A phenylalanine, set in a helix beside a strand, marked this site on a class I SAM-dependent methyltransferase from Helicobacter.

The target sequence was: MRVRGGGAFRETSINTWKSSFNYDVEFKQRSQILLDLLSQEEKKNLRSVLDLGCGIQYFKDVLRENGLAPIYCGVDLYPHKEDNILCDFNKGEFPNFSKQGFDLIVCAGLFEYIVDLQGLVNKICALSPNHILCSYNFDGISLQNSIWVNRLDQKSLFNLFFLNDYYLNDYKTHRRNNPTGYFLFCKKEKMGR

The starting minibinder, 63 residues long, was: MELSKKEDQKKANEIYDAFEKVVKDPDTTKEDFDALVKKQEAEVAGNEILRILLAVLVKIFGQ

Folding the sequences together gives this model.
Amino acid sequence: MRVRGGGAFRETSINTWKSSFNYDVEFKQRSQILLDLLSQEEKKNLRSVLDLGCGIQYFKDVLRENGLAPIYCGVDLYPHKEDNILCDFNKGEFPNFSKQGFDLIVCAGLFEYIVDLQGLVNKICALSPNHILCSYNFDGISLQNSIWVNRLDQKSLFNLFFLNDYYLNDYKTHRRNNPTGYFLFCKKEKMGR
Amino acid sequence: MELSKKEDQKKANEIYDAFEKVVKDPDTTKEDFDALVKKQEAEVAGNEILRILLAVLVKIFGQ
């Protein structure tokens, strides 16, 4: 059982990570699945997007291909796009966004690499976005070769957000052959859209 | 305030557990699923967050 792109993330070396940033159609498809969790009205009302763990900015490309052009800010460990804000979440770093708000925060293929995931989710929710989109792979298929540093079940993932008053508002999961879930959380004031 | 949130979280977890058990059981019938939904609706009727959460789970699993 394996998402095609997941194999590249099993190898944590800097060289493997750099080579996995070639355009992978499955990482682009993941971003489209996430965008599709938003309603058409929610999409059209997007003004600003923060993309955490953005890589080569697949989500920006998906926004553009869907006719959307919000203000976009990408944050990643590596500068695979010139305008990525460089940040290592595992060192407790988080960019200072006191001058900018975001309607949407996206975390595609990020959480599996974060040692203090509750701490990161707390920081994300403290930015008070209307919506949070994230993916999570629930299958530690090979712990011996896995680069993932946590193994949450769905309930444990949801509880990270519940403690911050962000609640599940939609999700999609694949067949048993693809253990990745795709989740939309919204702040309490936006419940019942 | 904080205790009420912890109580809500505990109830949310019980709802997640109940749905997971029913959805993963290959012997579960549509009637079993509908009974779970009806029971949970009654238990969360006075709680807007839990009511909406239940509706999300029904949308995802109920078809």
């Amino acid at each position: 059982m394996r998402v095609r792109g997941g194999g590249a993330f099993r190898e944590t070396s800097i060289n493997t990570w750099k080579s996995s940033f070639n355009y992978d159609v499955e990482f682009k498809q993941r971003s489209q699945i996430l965008l599709d969790l938003l309603s058409q009205e929610e999409k059209k009302n997007l003004r600003s997007v923060l993309d955490l763990g953005c890589g080569i900015q697949y989500f920006k490309d998906v926004l553009r291909e869907n006719g959307l052009a919000p203000i976009y800010c990408g944050v990643d460990l590596y500068p695979h796009k010139e305008d990525n804000i460089l940040c290592d979440f595992n060192k407790g770093e988080f960019p200072n966004f006191s001058k900018q708000g975001f309607d949407l925060i996206v975390c595609a293929g990020l959480f599996e690499y974060i040692v203090d995931l509750q701490g990161l989710v707390n920081k994300i929710c403290a930015l008070s976005p209307n919506h949070i989109l994230c993916s999570y792979n629930f299958d530690g298929i090979s712990l011996q070769n896995s680069i993932w540093v946590n193994r949450l079940d769905q309930k444990s993932l949801f509880n990270l957000f519940f403690l911050n008053d962000y609640y599940l508002n939609d999700y999609k999961t694949h067949r048993r052959n693809n253990p990745t879930g795709y989740f939309l959380f919204c702040k309490k004031e936006k419940m019942g859209r | 305030m904080e205790l009420s949130k912890k109580e809500d979280q505990k109830k949310a977890n019980e709802i997640y557990d109940a749905f997971e058990k029913v959805v993963k059981d290959p012997d579960t019938t549509k009637e079993d699923f509908d009974a779970l939904v009806k029971k949970q609706e009654a238990e969360v009727a006075g709680n807007e967050i839990l009511r909406i959460l239940l509706a999300v789970l029904v949308k995802i699993f109920g078809q």

That phenylalanine, the target's F162, met binder helix 1, while helix 3 lay against the strand. Every structure and binding effect here was computed, not observed. Each design added mutations to the best one so far, the parent sequence.

The first design was K5S/Q63S. On helix 1, K5 had formed a salt bridge with target D165 and a hydrogen bond to the L163 backbone; the terminal Q63 had no lasting partner. K5S/Q63S likely favored complex formation by a wide margin, and became the parent sequence. S5 hydrogen-bonded to D165, binder Q9 gained bonds to target F162 and D165, and binder D8 paired with target K188. S63 stayed free, so perhaps the smaller S5 let its neighbors settle, though neither mutation was tested alone.

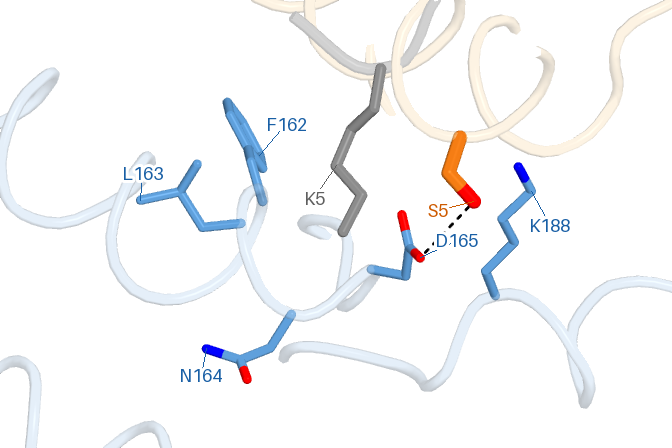
K5S near target L163, D165 and K188, with the old side chain gray, the new one orange and target residues blue. Here and below, any dashes link polar atoms that lie close in one sampled model; the text counts only contacts that most of the models share.

E48K/I52V changed helix 3, where E48 had grazed target G192 and I52 had rested on N169 and M191. With these introduced, the predicted verdict for binding was little change, and the parent sequence stayed. K48 leaned on G192 and V52 kept isoleucine's partners, suggesting that the extra methyl group was dispensable.

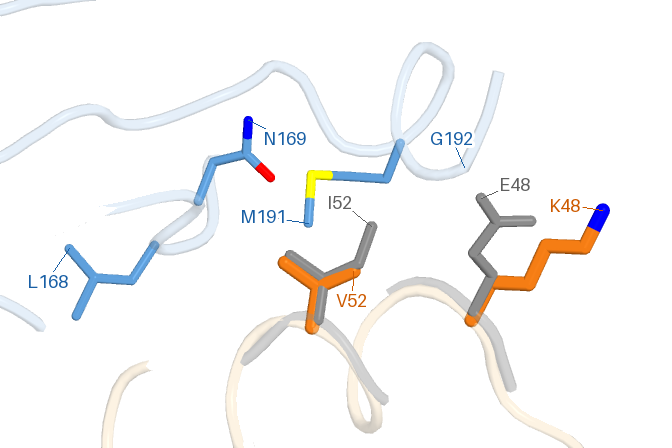
E48K/I52V beside target N169, M191 and G192.

E48D/L57V shortened that same glutamate along with L57, farther down helix 3, which had brushed target F158. The predicted binding verdict: much worsened. No reliable bound arrangement emerged, and such faint original contacts did not explain why.

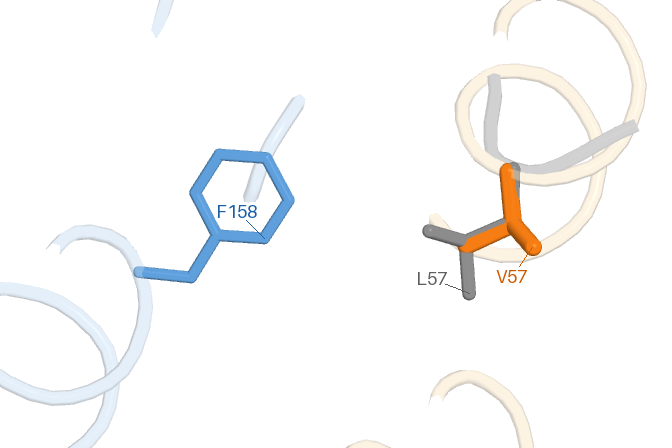
L57V overlaid on the parent's pose, near target F158.

In A12G/L57R, the leucine near target F158 became arginine, and helix 1 gave up the alanine resting on target F162. This pair likely disfavored complex formation strongly. The binder found no dependable placement. Glycine may have loosened the helix, or arginine may have brought charge into nonpolar surroundings.

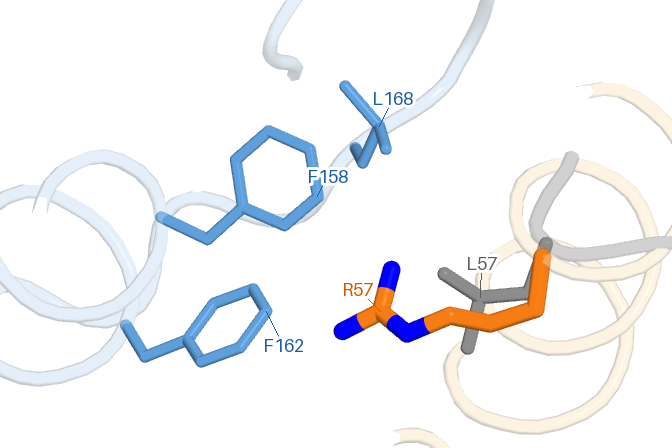
L57R overlaid on the parent's pose, with target F158, F162 and L168.

K59D/I60M lay late in helix 3. K59 had paired with target D170 and bonded to the Y171 backbone, while I60 had touched F158 and Y171. With both introduced, the computed verdict for binding was severe impairment. The binder shifted, both new residues engaged Y171, and their contacts with D170 and F158 vanished. Aspartate plausibly repelled D170, though methionine may have shared the blame.

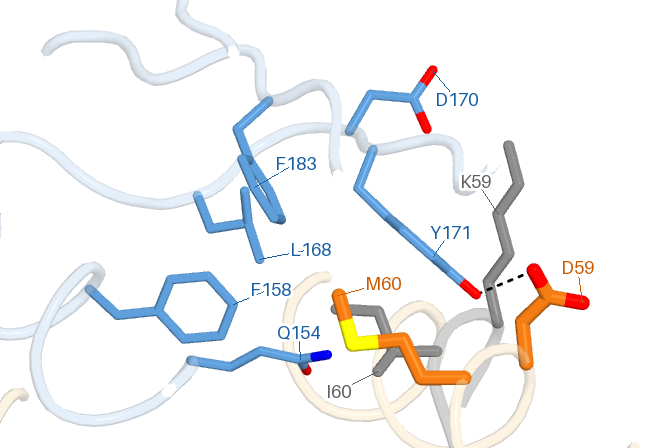
K59D/I60M among target F158, D170 and Y171.

I52L/I60S replaced the isoleucines lying against target N169 and M191, and against F158 and Y171, respectively. The modelled binding verdict: far worse. No convincing complex formed. Serine was probably too small and polar for the aromatic patch, and leucine's different branching may also have mattered.

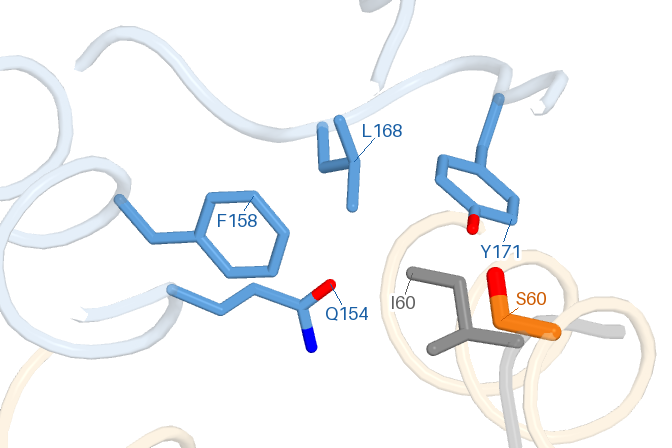
I60S overlaid on the parent's pose, facing target F158 and Y171.

On helix 1 came Q9K/N13Q. Q9 had hydrogen-bonded with target F162, D165 and Y167; N13 had bonded to N159 and touched K155. The mutations likely disfavored complex formation heavily. The binder's position became uncertain, perhaps because longer side chains could not preserve those closely spaced bonds.

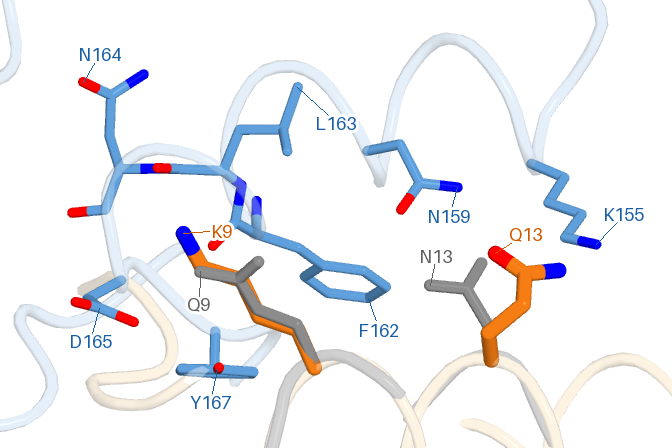
Q9K/N13Q overlaid on the parent's pose, by target N159, F162 and D165.

I52R/L57S put polar residues where isoleucine had met target N169 and M191 and leucine had skimmed F158. Once they were introduced, the expected verdict for binding was major impairment. R52 kept its partners and added a hydrogen bond to N169, but S57 touched nothing steadily, and binder Y16 and L53 lost links to target Q154 and L168. L57 may have supported the binder's own packing, which would fit all its replacements.

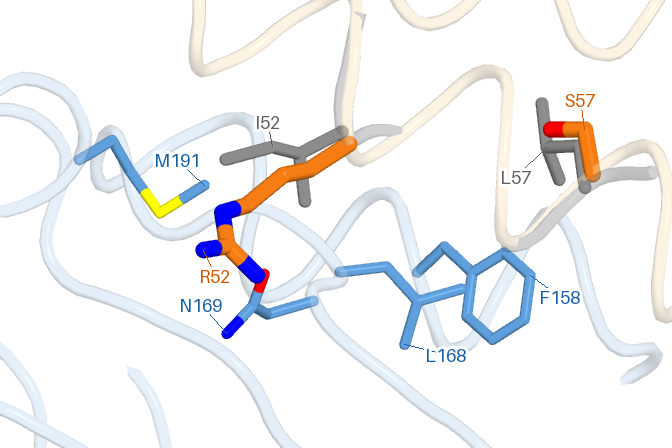
I52R/L57S with target F158, N169 and M191.

N13Y/F61A enlarged the asparagine bonded to target N159 and trimmed a helix 3 phenylalanine that had scarcely reached target Q154. The predicted binding verdict: sharply worsened. There was no trustworthy pose to inspect. Tyrosine may have crowded a snug polar site, or alanine may have hollowed the binder's core.

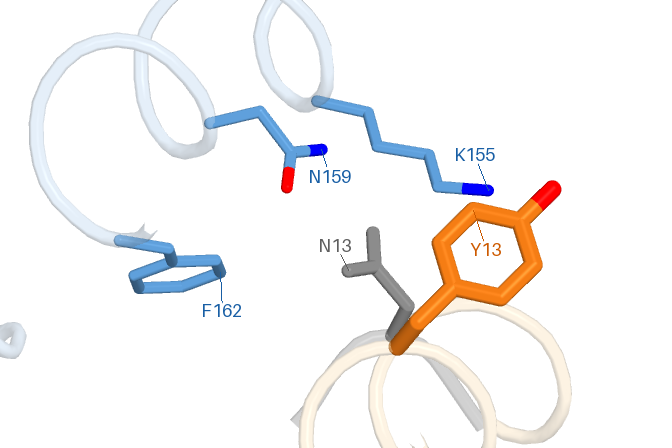
N13Y overlaid on the parent's pose, near target K155 and N159.

Q9I/I52V removed the glutamine bonded to target F162, D165 and Y167, and again shortened the isoleucine against N169 and M191. It likely favored complex formation, and became the parent sequence. I9 lay on F162 without those hydrogen bonds, V52 held its contacts, and binder V56 reached target Y171. Nonpolar cover for F162 plausibly helped, since I52V had earlier appeared in a neutral pair, although Q9I was never isolated.

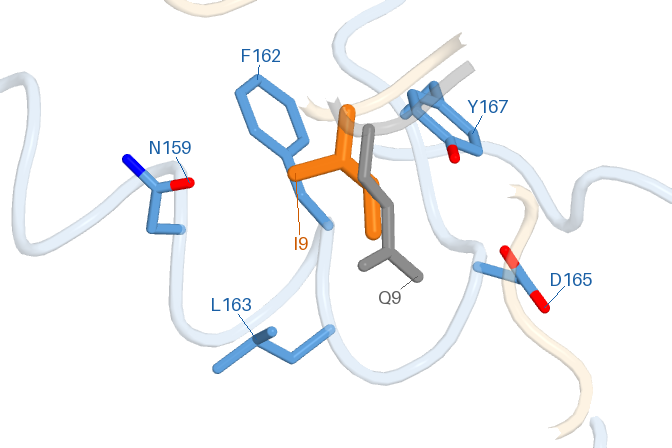
Q9I beside target F162, L163 and D165.

In Q40Y/L53I, Q40 on helix 2 had lacked a regular target partner, while L53 on helix 3 had touched target L168. With these introduced, the predicted verdict for binding was improvement, and both were carried forward. I53 now met target Y167, and binder E2 gained a salt bridge to target K188. Isoleucine's shape may have suited the strand, though Y40, still without a partner, could have acted through the fold.

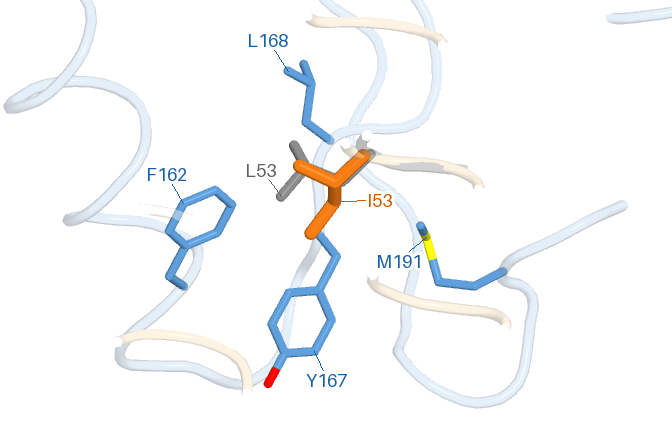
L53I beside target F162, Y167 and L168.

E48Y/I49F brought rings to helix 3, where E48 now rested on target G192 and I49 nestled among Y167, K188 and M191. The computed binding verdict: greatly worsened. No credible docking remained, possibly because the rings were too bulky there.

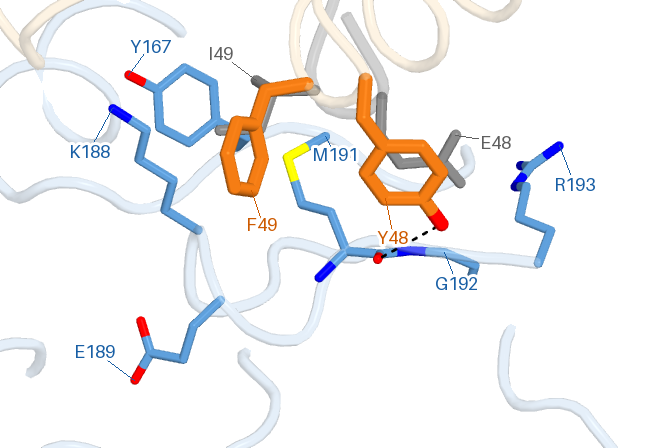
E48Y/I49F overlaid on the parent's pose, with target Y167, K188, M191 and G192.

F19L/S63Q altered a helix 1 residue without steady target contact and the terminal serine, which had glanced off target R176. It likely left complex formation about the same, and was not kept. Neither new residue held the target, suggesting that both positions were peripheral.

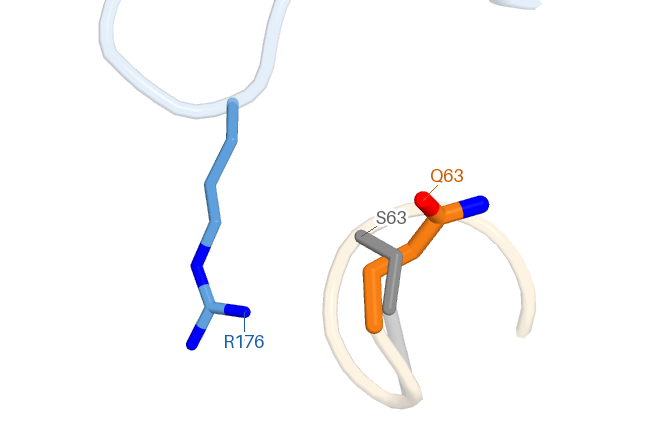
S63Q near target R176.

I49V/I53L trimmed the isoleucine among target Y167, K188 and M191, and restored leucine where I53 had met Y167. With this pair introduced, the expected verdict for binding was impairment. V49 kept its partners and L53 moved to target F162 and L168, while binder D8 replaced E2 in pairing with target K188. Valine may have filled its space less well, or losing the contact from position 53 to Y167 may have cost something.

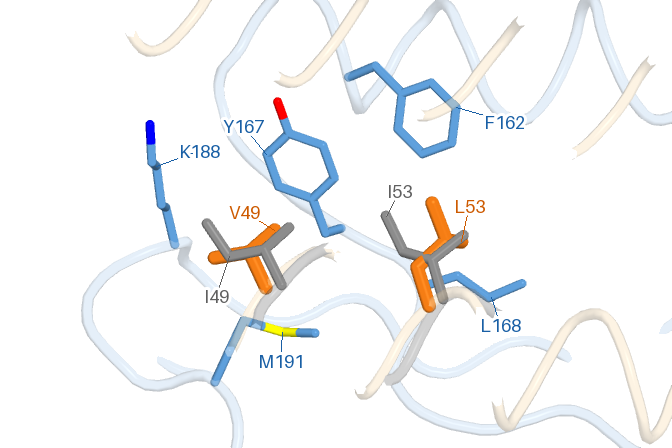
I49V/I53L among target Y167, L168, K188 and M191.

N13H/V52L exchanged the asparagine bonded to target N159 and the valine against N169 and M191. The predicted binding verdict: much worsened. The binder could not be placed reliably. Either larger side chain might have fitted poorly, as earlier designs enlarging N13 or carrying L52 had also suggested.

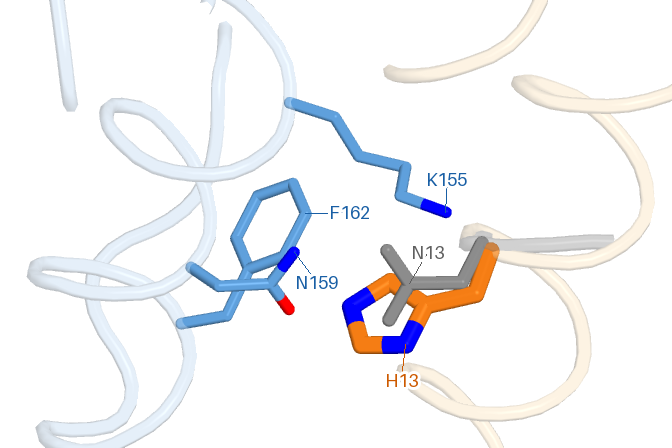
N13H overlaid on the parent's pose, by target K155, N159 and F162.

The best design overall carried K5S/Q9I/Q40Y/I52V/L53I/Q63S and was predicted to bind far better than the start. Its sequence was: MELSSKEDIKKANEIYDAFEKVVKDPDTTKEDFDALVKKYEAEVAGNEILRVILAVLVKIFGS

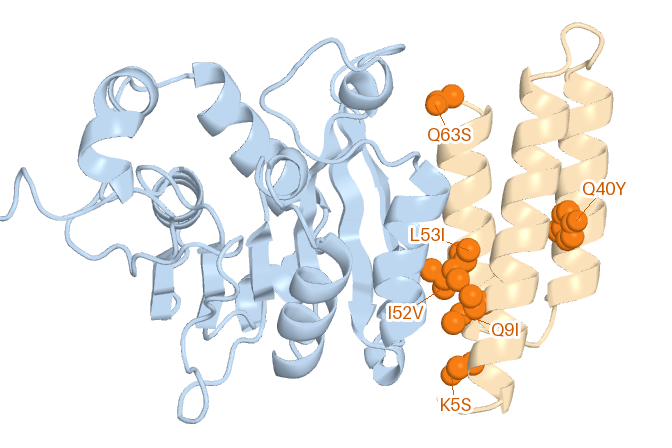
The whole final complex, with the target pale blue, the binder pale orange and side chains differing from the start as orange spheres.

So what did this target want? On binder helix 1, the predictions favored nonpolar I9 and A12 over target F162, flanked by small polar residues: S5 toward D165 and N13 toward N159. Binder Y16 and D17, never varied, engaged the target around K155. On helix 3, they favored branched aliphatic I49, V52, I53 and V56 along the target strand, a positive K59 opposite D170, and hydrophobic I60 against F158 and Y171, with L57 retained nearby.

They disfavored designs with glycine at binder position 12, larger residues at 13, rings at 48 and 49, leucine or arginine at 52, a replaced L57, an acid at 59, or serine at 60. Because mutations always came in pairs, each preference for a single position remained an inference.